# Side-chain requirements of a minibinder for a TfoX N-terminal domain-containing protein

Target, a TfoX N-terminal domain-containing protein: MIHNDIVEDLEVVLRVALSQVAPDAVLMTKRMFGGAGFFVYGKIFAAWFRNDRLSLKLSEIDREYLLSLDDTAQSMMSAYIDVPTAWLTDPDALAPWLERSLAYSVKGK

Starting minibinder, 92 residues: SLIEIKRRKVMKKLDKLDKVLDKHDKKVEAAGKKDPELDKAMQKVMDLFGELQVAKDVDKVKKKADKLVDKIMEKIKDPELHKDLKKVMKMN

Computed backbone of the complex, before any changes:
Amino acid sequence: MIHNDIVEDLEVVLRVALSQVAPDAVLMTKRMFGGAGFFVYGKIFAAWFRNDRLSLKLSEIDREYLLSLDDTAQSMMSAYIDVPTAWLTDPDALAPWLERSLAYSVKGK
Amino acid sequence: SLIEIKRRKVMKKLDKLDKVLDKHDKKVEAAGKKDPELDKAMQKVMDLFGELQVAKDVDKVKKKADKLVDKIMEKIKDPELHKDLKKVMKMN
């Protein structure tokens, strides 16, 4: 069977982590620009930009902190940071940052 | 309903905009690296897909899309991109 659609893999990663911090949120995925955007409540909070990374939309302060960590990178879009790849198999590590992304993207914090 | 018909038309417009920007992706990416206003415009295009899904005023989303197309044409002087973007502008 087909076994390497990165967008579908990231959807699973995101749904697991969302269940911890926003269990009522309905994830909507839209393929765009050859990559994908991930939305809840009509707000994009995460994206895939044609690499092997998940990018989170974050405040400037949160972006600066993530860039100080290993295995992060500035995404091609200024508001987004590629998170550590280890977090894609570690929902306890990812979930707090998903919560920060949702606070910024959905609630305007 | 009339609102849902309008929403589907604007979704087709955004989908076409996406396809045009993807077709010219290297030019758009290179320009965005050099121009923070273009970088922001591209992020706003991404935002519009979500705004459309929840919009009560679909025409406002259409107007935002058209303004972003104008901004992109202003920032990137490429005839083939402009030809394609003008087709997006003509969509209702």

The site combines target strands, which carry M28, K30, F39, I44, K57 and Y80, with loops that carry M32, F33, F49, R50 and the stretch from M76 to A79. In the starting design, binder helix 1 lies against target F33 and forms salt bridges to K30 and R50, while helix 2 runs from target S78 across a largely hydrophobic surface to M28.

All structures and binding changes here are computational predictions, not laboratory measurements. Each step mutates the best design so far, called the parent, and is compared with it.

## The middle of helix 2

Step 1 tests M46→L, and the predicted verdict is detrimental. Binder M46 sits among target M32, F33, I44, F49 and M77, and leucine reaches the same residues. The contacts therefore do not explain the loss, although a shorter, branched side chain may fill the space less well than flexible methionine.

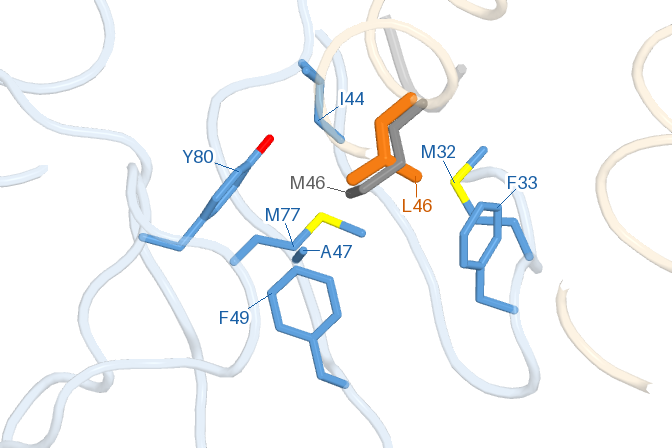
M46→L, with the old side chain in gray, the new one in orange, and target residues including M32, F33, I44, F49 and M77 in blue. Dashes in these pictures mark polar contacts in a single prediction; some don't hold up in repeat predictions, and the text doesn't count them.

In step 2, M46→K amounts to a large predicted setback. The binder adopts a different pose, in which lysine touches target M32 and I44 and donates a hydrogen bond to the A36 backbone, but no longer meets F33, F49 or M77. Lysine is also long and flexible, so the likely problem is its charge in these hydrophobic surroundings.

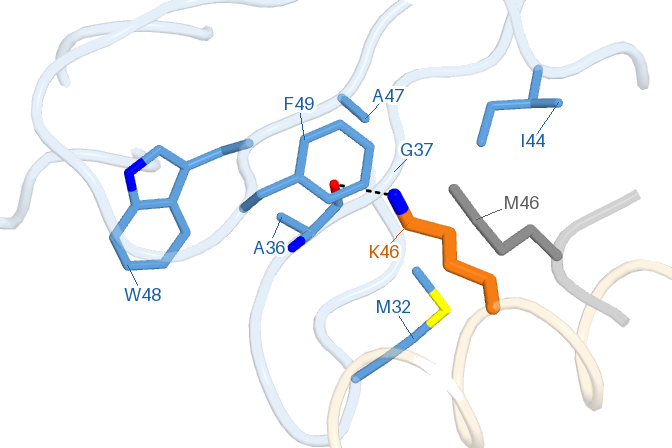
M46→K, shown with target M32, A36, I44 and neighboring residues.

Predicted binding deteriorates sharply after Q43→Y in step 3. The parent's glutamine rests against target M77 and Y80 while hydrogen bonding to S78 and the A79 backbone. With tyrosine, the binder cannot be placed reliably, perhaps because a rigid ring cannot reproduce the amide's hydrogen bonds in the same space.

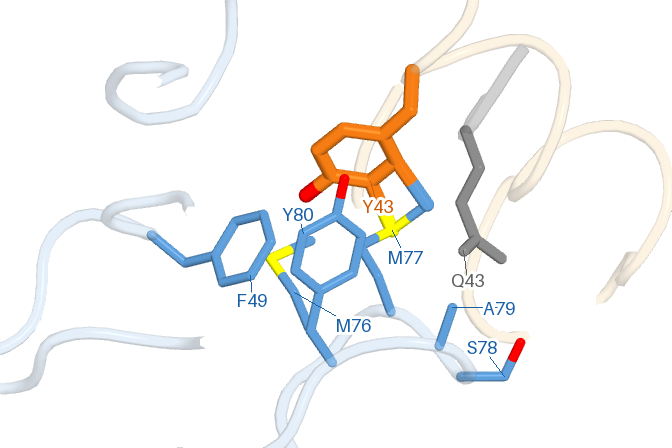
Q43→Y, shown with target F49 and residues M76 to Y80.

Carrying M42→W in step 4, the binder is greatly impaired in modelled binding relative to the parent. Binder M42 touches both F33 and M77, linking two target loops. The variant has no dependable docking arrangement, and a plausible reading is that tryptophan is too bulky for this gap.

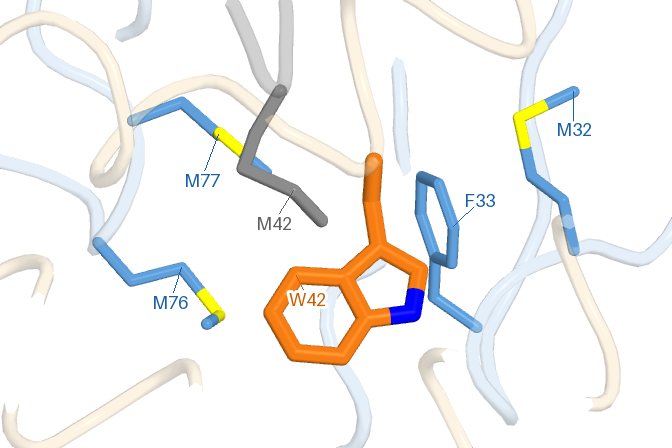
M42→W laid onto the parent's pose, with target M32, F33, M76 and M77.

## Helix 2 beside target S78 and G42

In step 5, D39→S seems to diminish predicted affinity greatly. Binder D39 hydrogen bonds to both the side chain and the backbone of target S78, whereas serine only grazes M76, M77 and S78. Serine is polar, but probably too short to stand in for the carboxylate.

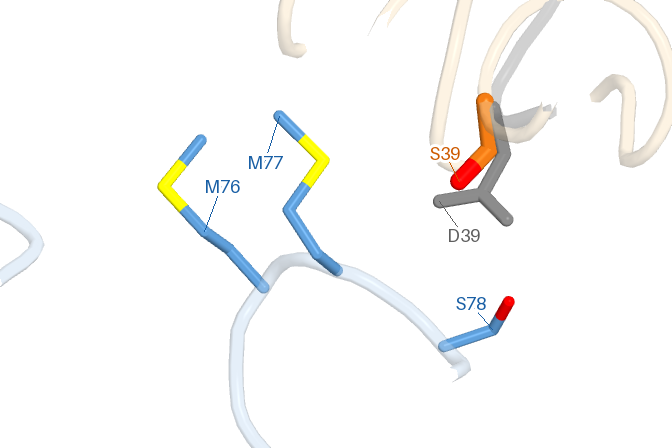
D39→S, shown with target M76, M77 and S78.

Taken on its own, K40→E in step 6 appears to favor binding in the prediction. Neither residue makes a lasting contact with the target, so the contacts offer no explanation. Reversing the charge could act on the binder's own helix or through longer-range electrostatics. K40→E is carried forward into the new parent.

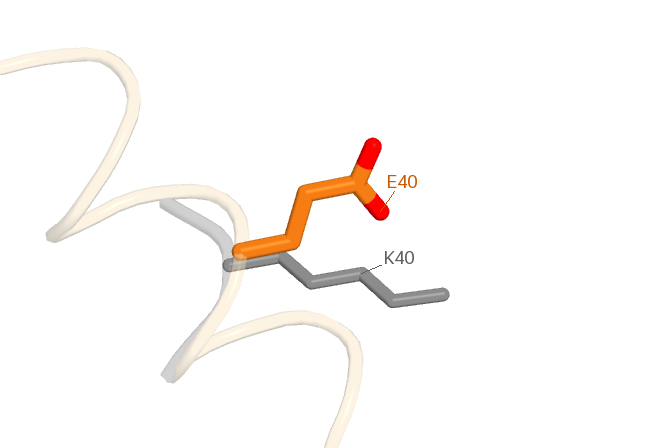
K40→E, with no target residue close enough to be drawn.

Step 7 tests G50→M, with a strongly detrimental computed verdict. Binder G50 lies in faint contact with target F39 and G42. The variant docks differently, with its new methionine against target M32, G34, G35 and F49. This suggests that the original pose has little room for a long side chain here, and that new contacts need not make up for displacing the binder.

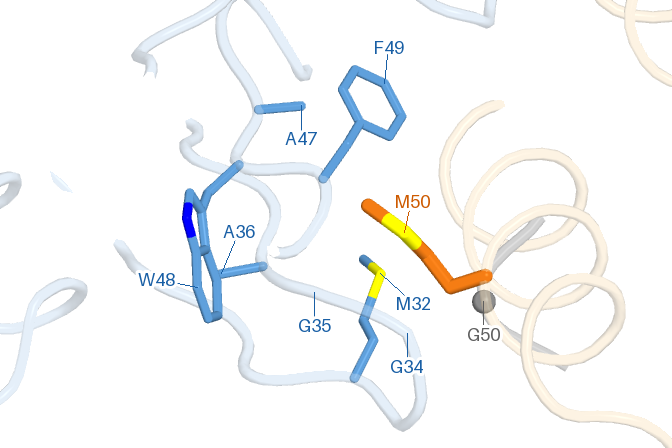
G50→M, with the parent laid onto the new pose near target M32, G34, G35 and F49.

For D39→K in step 8, the prediction is a large setback. Lysine gives up the aspartate's hydrogen bonds to target S78 and merely brushes M76 and M77. Binder Q43 gains a hydrogen bond to the target S78 backbone, evidently without compensating. Together with the serine result, this points to a specific need for the hydrogen bonds that aspartate accepts.

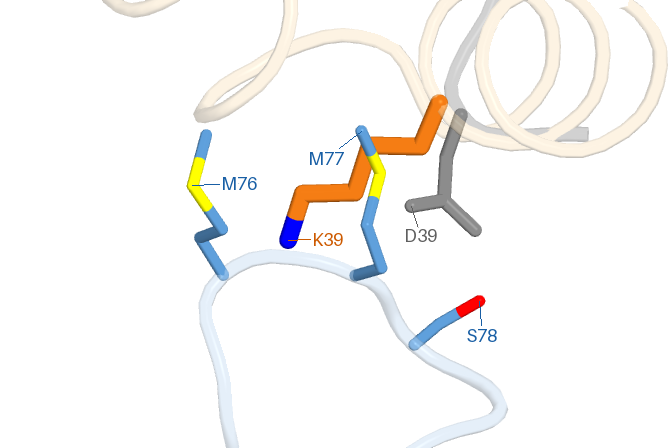
D39→K, shown with target M76, M77 and S78.

## Both helices and the target loops

Modelled binding deteriorates severely after M11→D + M42→V + G50→Y in step 9. In the parent, M11 on helix 1 skims target K30, M42 spans target F33 and M77, and G50 approaches target F39 and G42. No reliable complex emerges for the variant. Crowding by tyrosine would fit the G50→M result, and valine may be too short to span the loops, but their effects cannot be separated from each other or from that of D11.

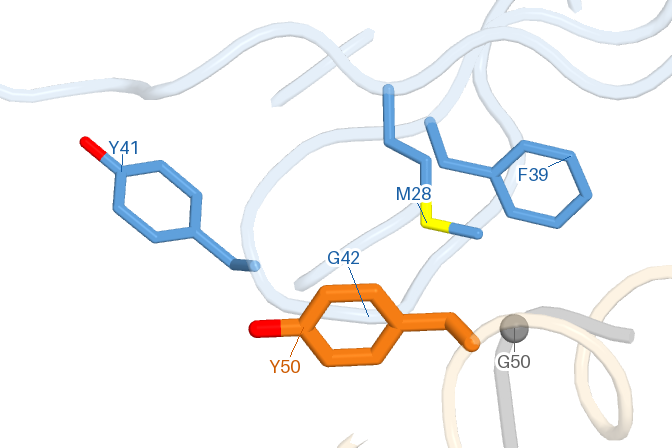
G50→Y, shown with target M28, F39, Y41 and G42.

With Q43→E in step 10, the binder is predicted to bind less well than the parent. Glutamate keeps the contact with target M77 and the hydrogen bonds to S78 and A79, and even adds one to the S78 backbone. Its packing, however, shifts from target Y80 to A79. Since the shape hardly changes, the cost may come from losing Y80 or from partly burying a charge.

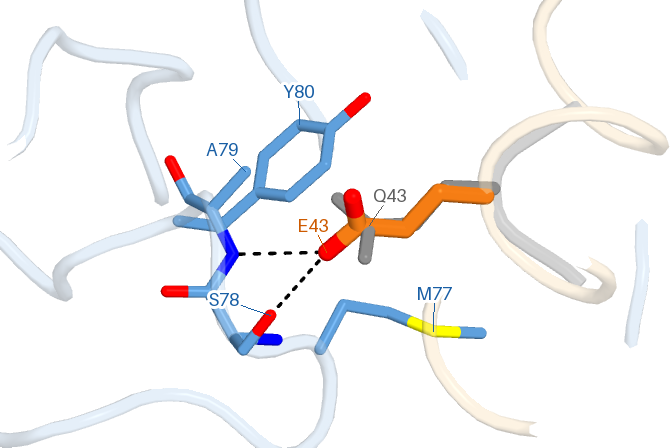
Q43→E, shown with target M77, S78, A79 and Y80.

In step 11, K16→R seems to leave computed affinity about intact. This helix 1 position has no persistent target contact before or after the mutation, and it keeps its positive charge. The parent retains K16.

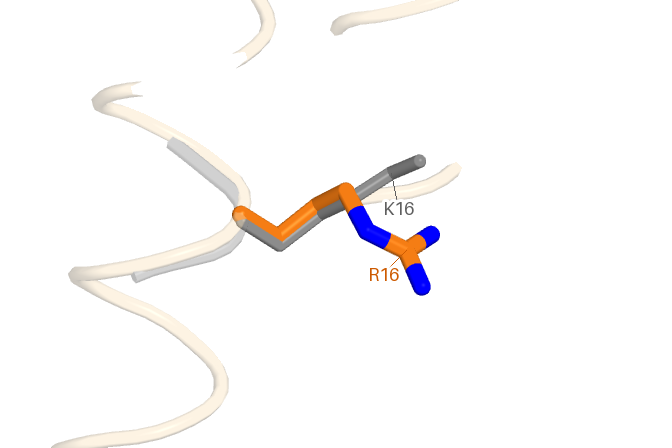
K16→R, with no target residue near enough to appear.

Step 12 tests E29→V + Q43→L + G50→K, and the predicted effect is strongly detrimental. The binder moves to another pose. Its position 29 leaves target M76 for V106 and K107, position 43 trades its hydrogen bonds for contact with target F39, and K50 lies against target M32, F33 and F49. The shift recalls G50→M, although losing the glutamine or the glutamate may also contribute.

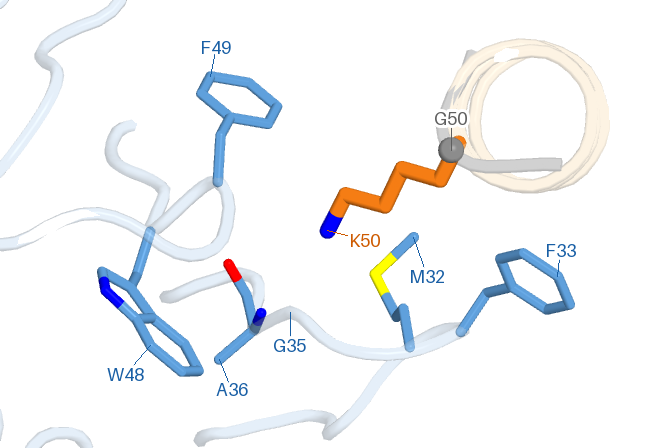
G50→K, with the parent laid onto the new pose near target M32, F33 and F49.

In step 13, D39→M + M42→L + M46→V is a major predicted setback, and the position of the binder becomes uncertain. The mutations remove the carboxylate that holds target S78 and replace both methionines that meet target F33 and M77. No single mutation can be blamed, but hydrophobic character alone appears insufficient along this face.

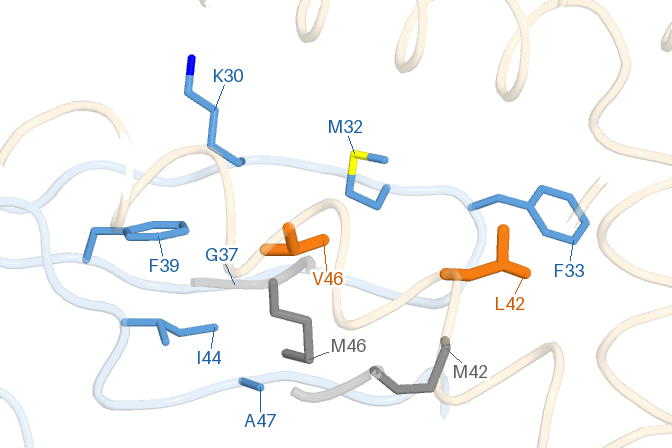
M42→L + M46→V, shown with target residues including M32, F33, F39 and I44.

## Around target F33 and the M28–K30 strand

Expected binding falls steeply after L21→H + D39→F + F49→L in step 14. In the parent, binder L21 touches target F33, D39 holds target S78, and binder F49 lies across target K30, M32 and F39. The variant yields no trustworthy pose. Losing D39 could be enough, given steps 5 and 8, so this result says little about the other two mutations.

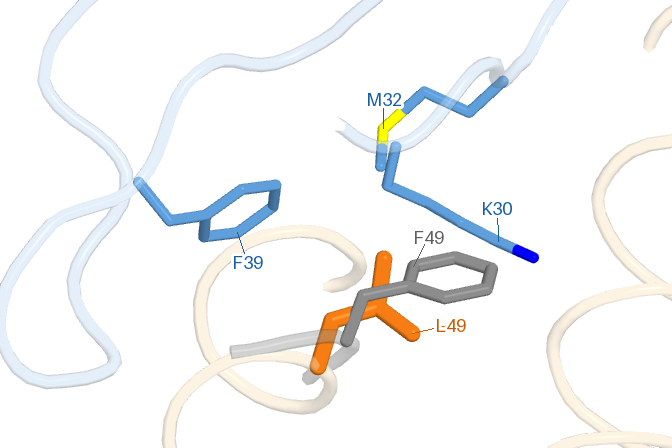
Binder F49→L laid onto the parent's pose, with target K30, M32 and F39.

Carrying L21→W + F49→N + Q53→M in step 15, the binder is essentially unchanged in predicted binding. Tryptophan maintains contact with target F33. Binder N49 still meets target K30, M32 and F39 and adds a hydrogen bond to K30, while position 53 exchanges a glancing contact with target M28 for packing against K30 and F39.

Elsewhere, binder M11 gains contact with target K30, binder D22 moves from target F33 to G34, and binder M42 loses F33. Contact with target Y80 passes from binder Q43 to M46. These gains and losses may offset one another, and the mutations are not carried forward.

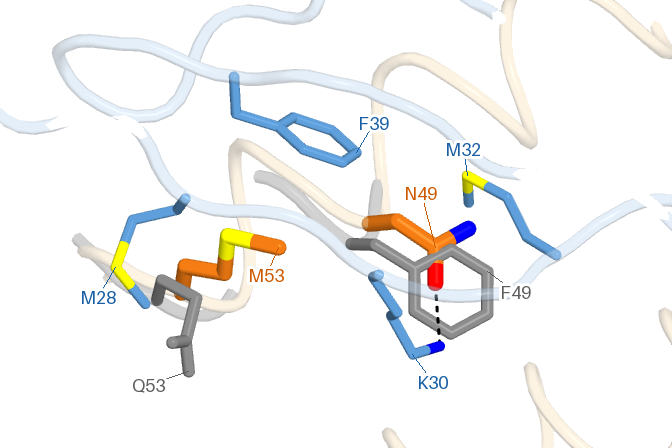
Binder F49→N + Q53→M, shown with target M28, K30, M32 and F39.

Taken alone, L21→F in step 16 appears to disfavor modelled binding. Phenylalanine touches target F33 as leucine does, but neighboring binder D22 loses its contact with that ring. The larger side chain may disturb local packing. D22 also loses this contact in the tryptophan variant, where the accompanying mutations could have masked a cost.

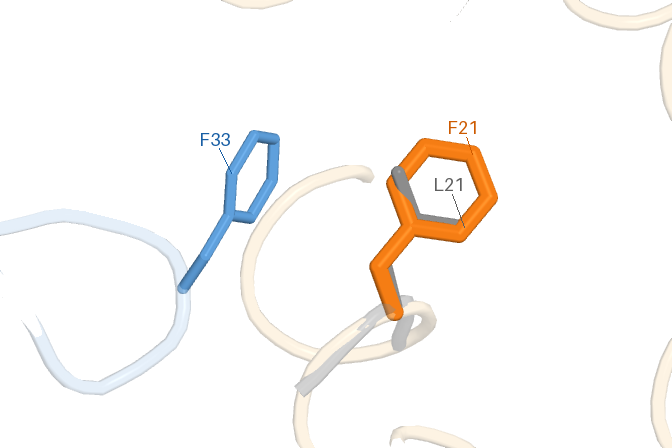
L21→F, shown with target F33.

In step 17, L52→V + Q53→V + K90→A seems to enhance predicted affinity. Binder V53 settles against target M28, which glutamine only grazed, while positions 52 on helix 2 and 90 on helix 4 remain without stable target contacts. Binder M46 gains target Y80, but L21 loses target F33, E29 loses target M76, and K26 comes near the like charge of target R50. A compact nonpolar partner for M28 is a plausible source of the gain, though no variant isolates it. All three mutations are kept.

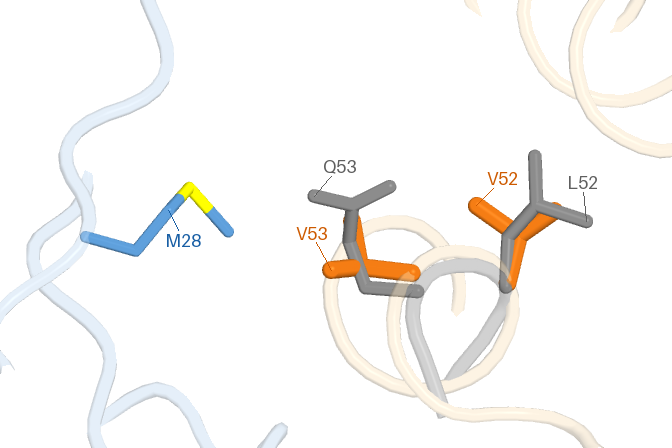
L52→V + Q53→V, shown with target M28.

## The whole interface

The best design carries K40→E + L52→V + Q53→V + K90→A: SLIEIKRRKVMKKLDKLDKVLDKHDKKVEAAGKKDPELDEAMQKVMDLFGEVVVAKDVDKVKKKADKLVDKIMEKIKDPELHKDLKKVMAMN

It is predicted to bind far better than the starting design, and its interface is modelled with confidence. Of the mutated residues, only V53 makes steady contact with the target.

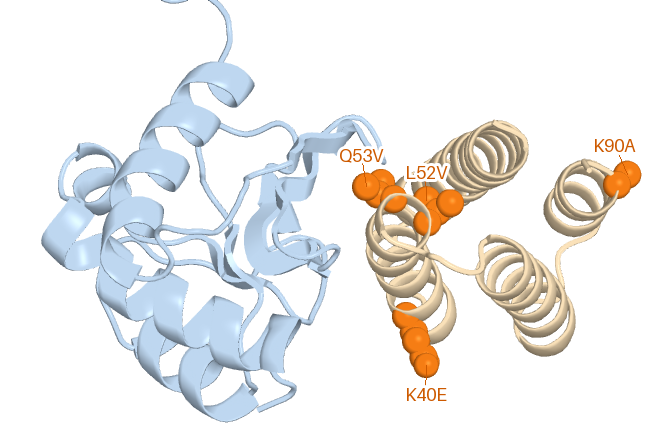
The final complex, with the target in pale blue, the binder in pale orange and the side chains that differ from the start as orange spheres.

The predictions favor a binder whose helix 2 presents flexible methionines at 42 and 46 to the surface around target F33 and M77, with aspartate at 39 and neutral glutamine at 43 hydrogen bonding to the target's S78 loop. They also favor glycine at binder position 50, glutamate at 40 and, as part of a combination, valine at 53 beside target M28. Binder position 49 covers target K30, M32 and F39 with phenylalanine, though asparagine is tolerated in one combination.

Other contacts persist but are untested by mutation. Binder D15 and D47 form salt bridges with target K30 and K57, respectively, and binder D18, D22 and V45 surround target F33.

The predictions disfavor lysine or leucine at binder position 46, bulky rings at 42 or 43, a negative charge at 43, and phenylalanine at 21. Every variant that replaces binder D39 or puts a large side chain at position 50 is predicted to bind far less well than its parent.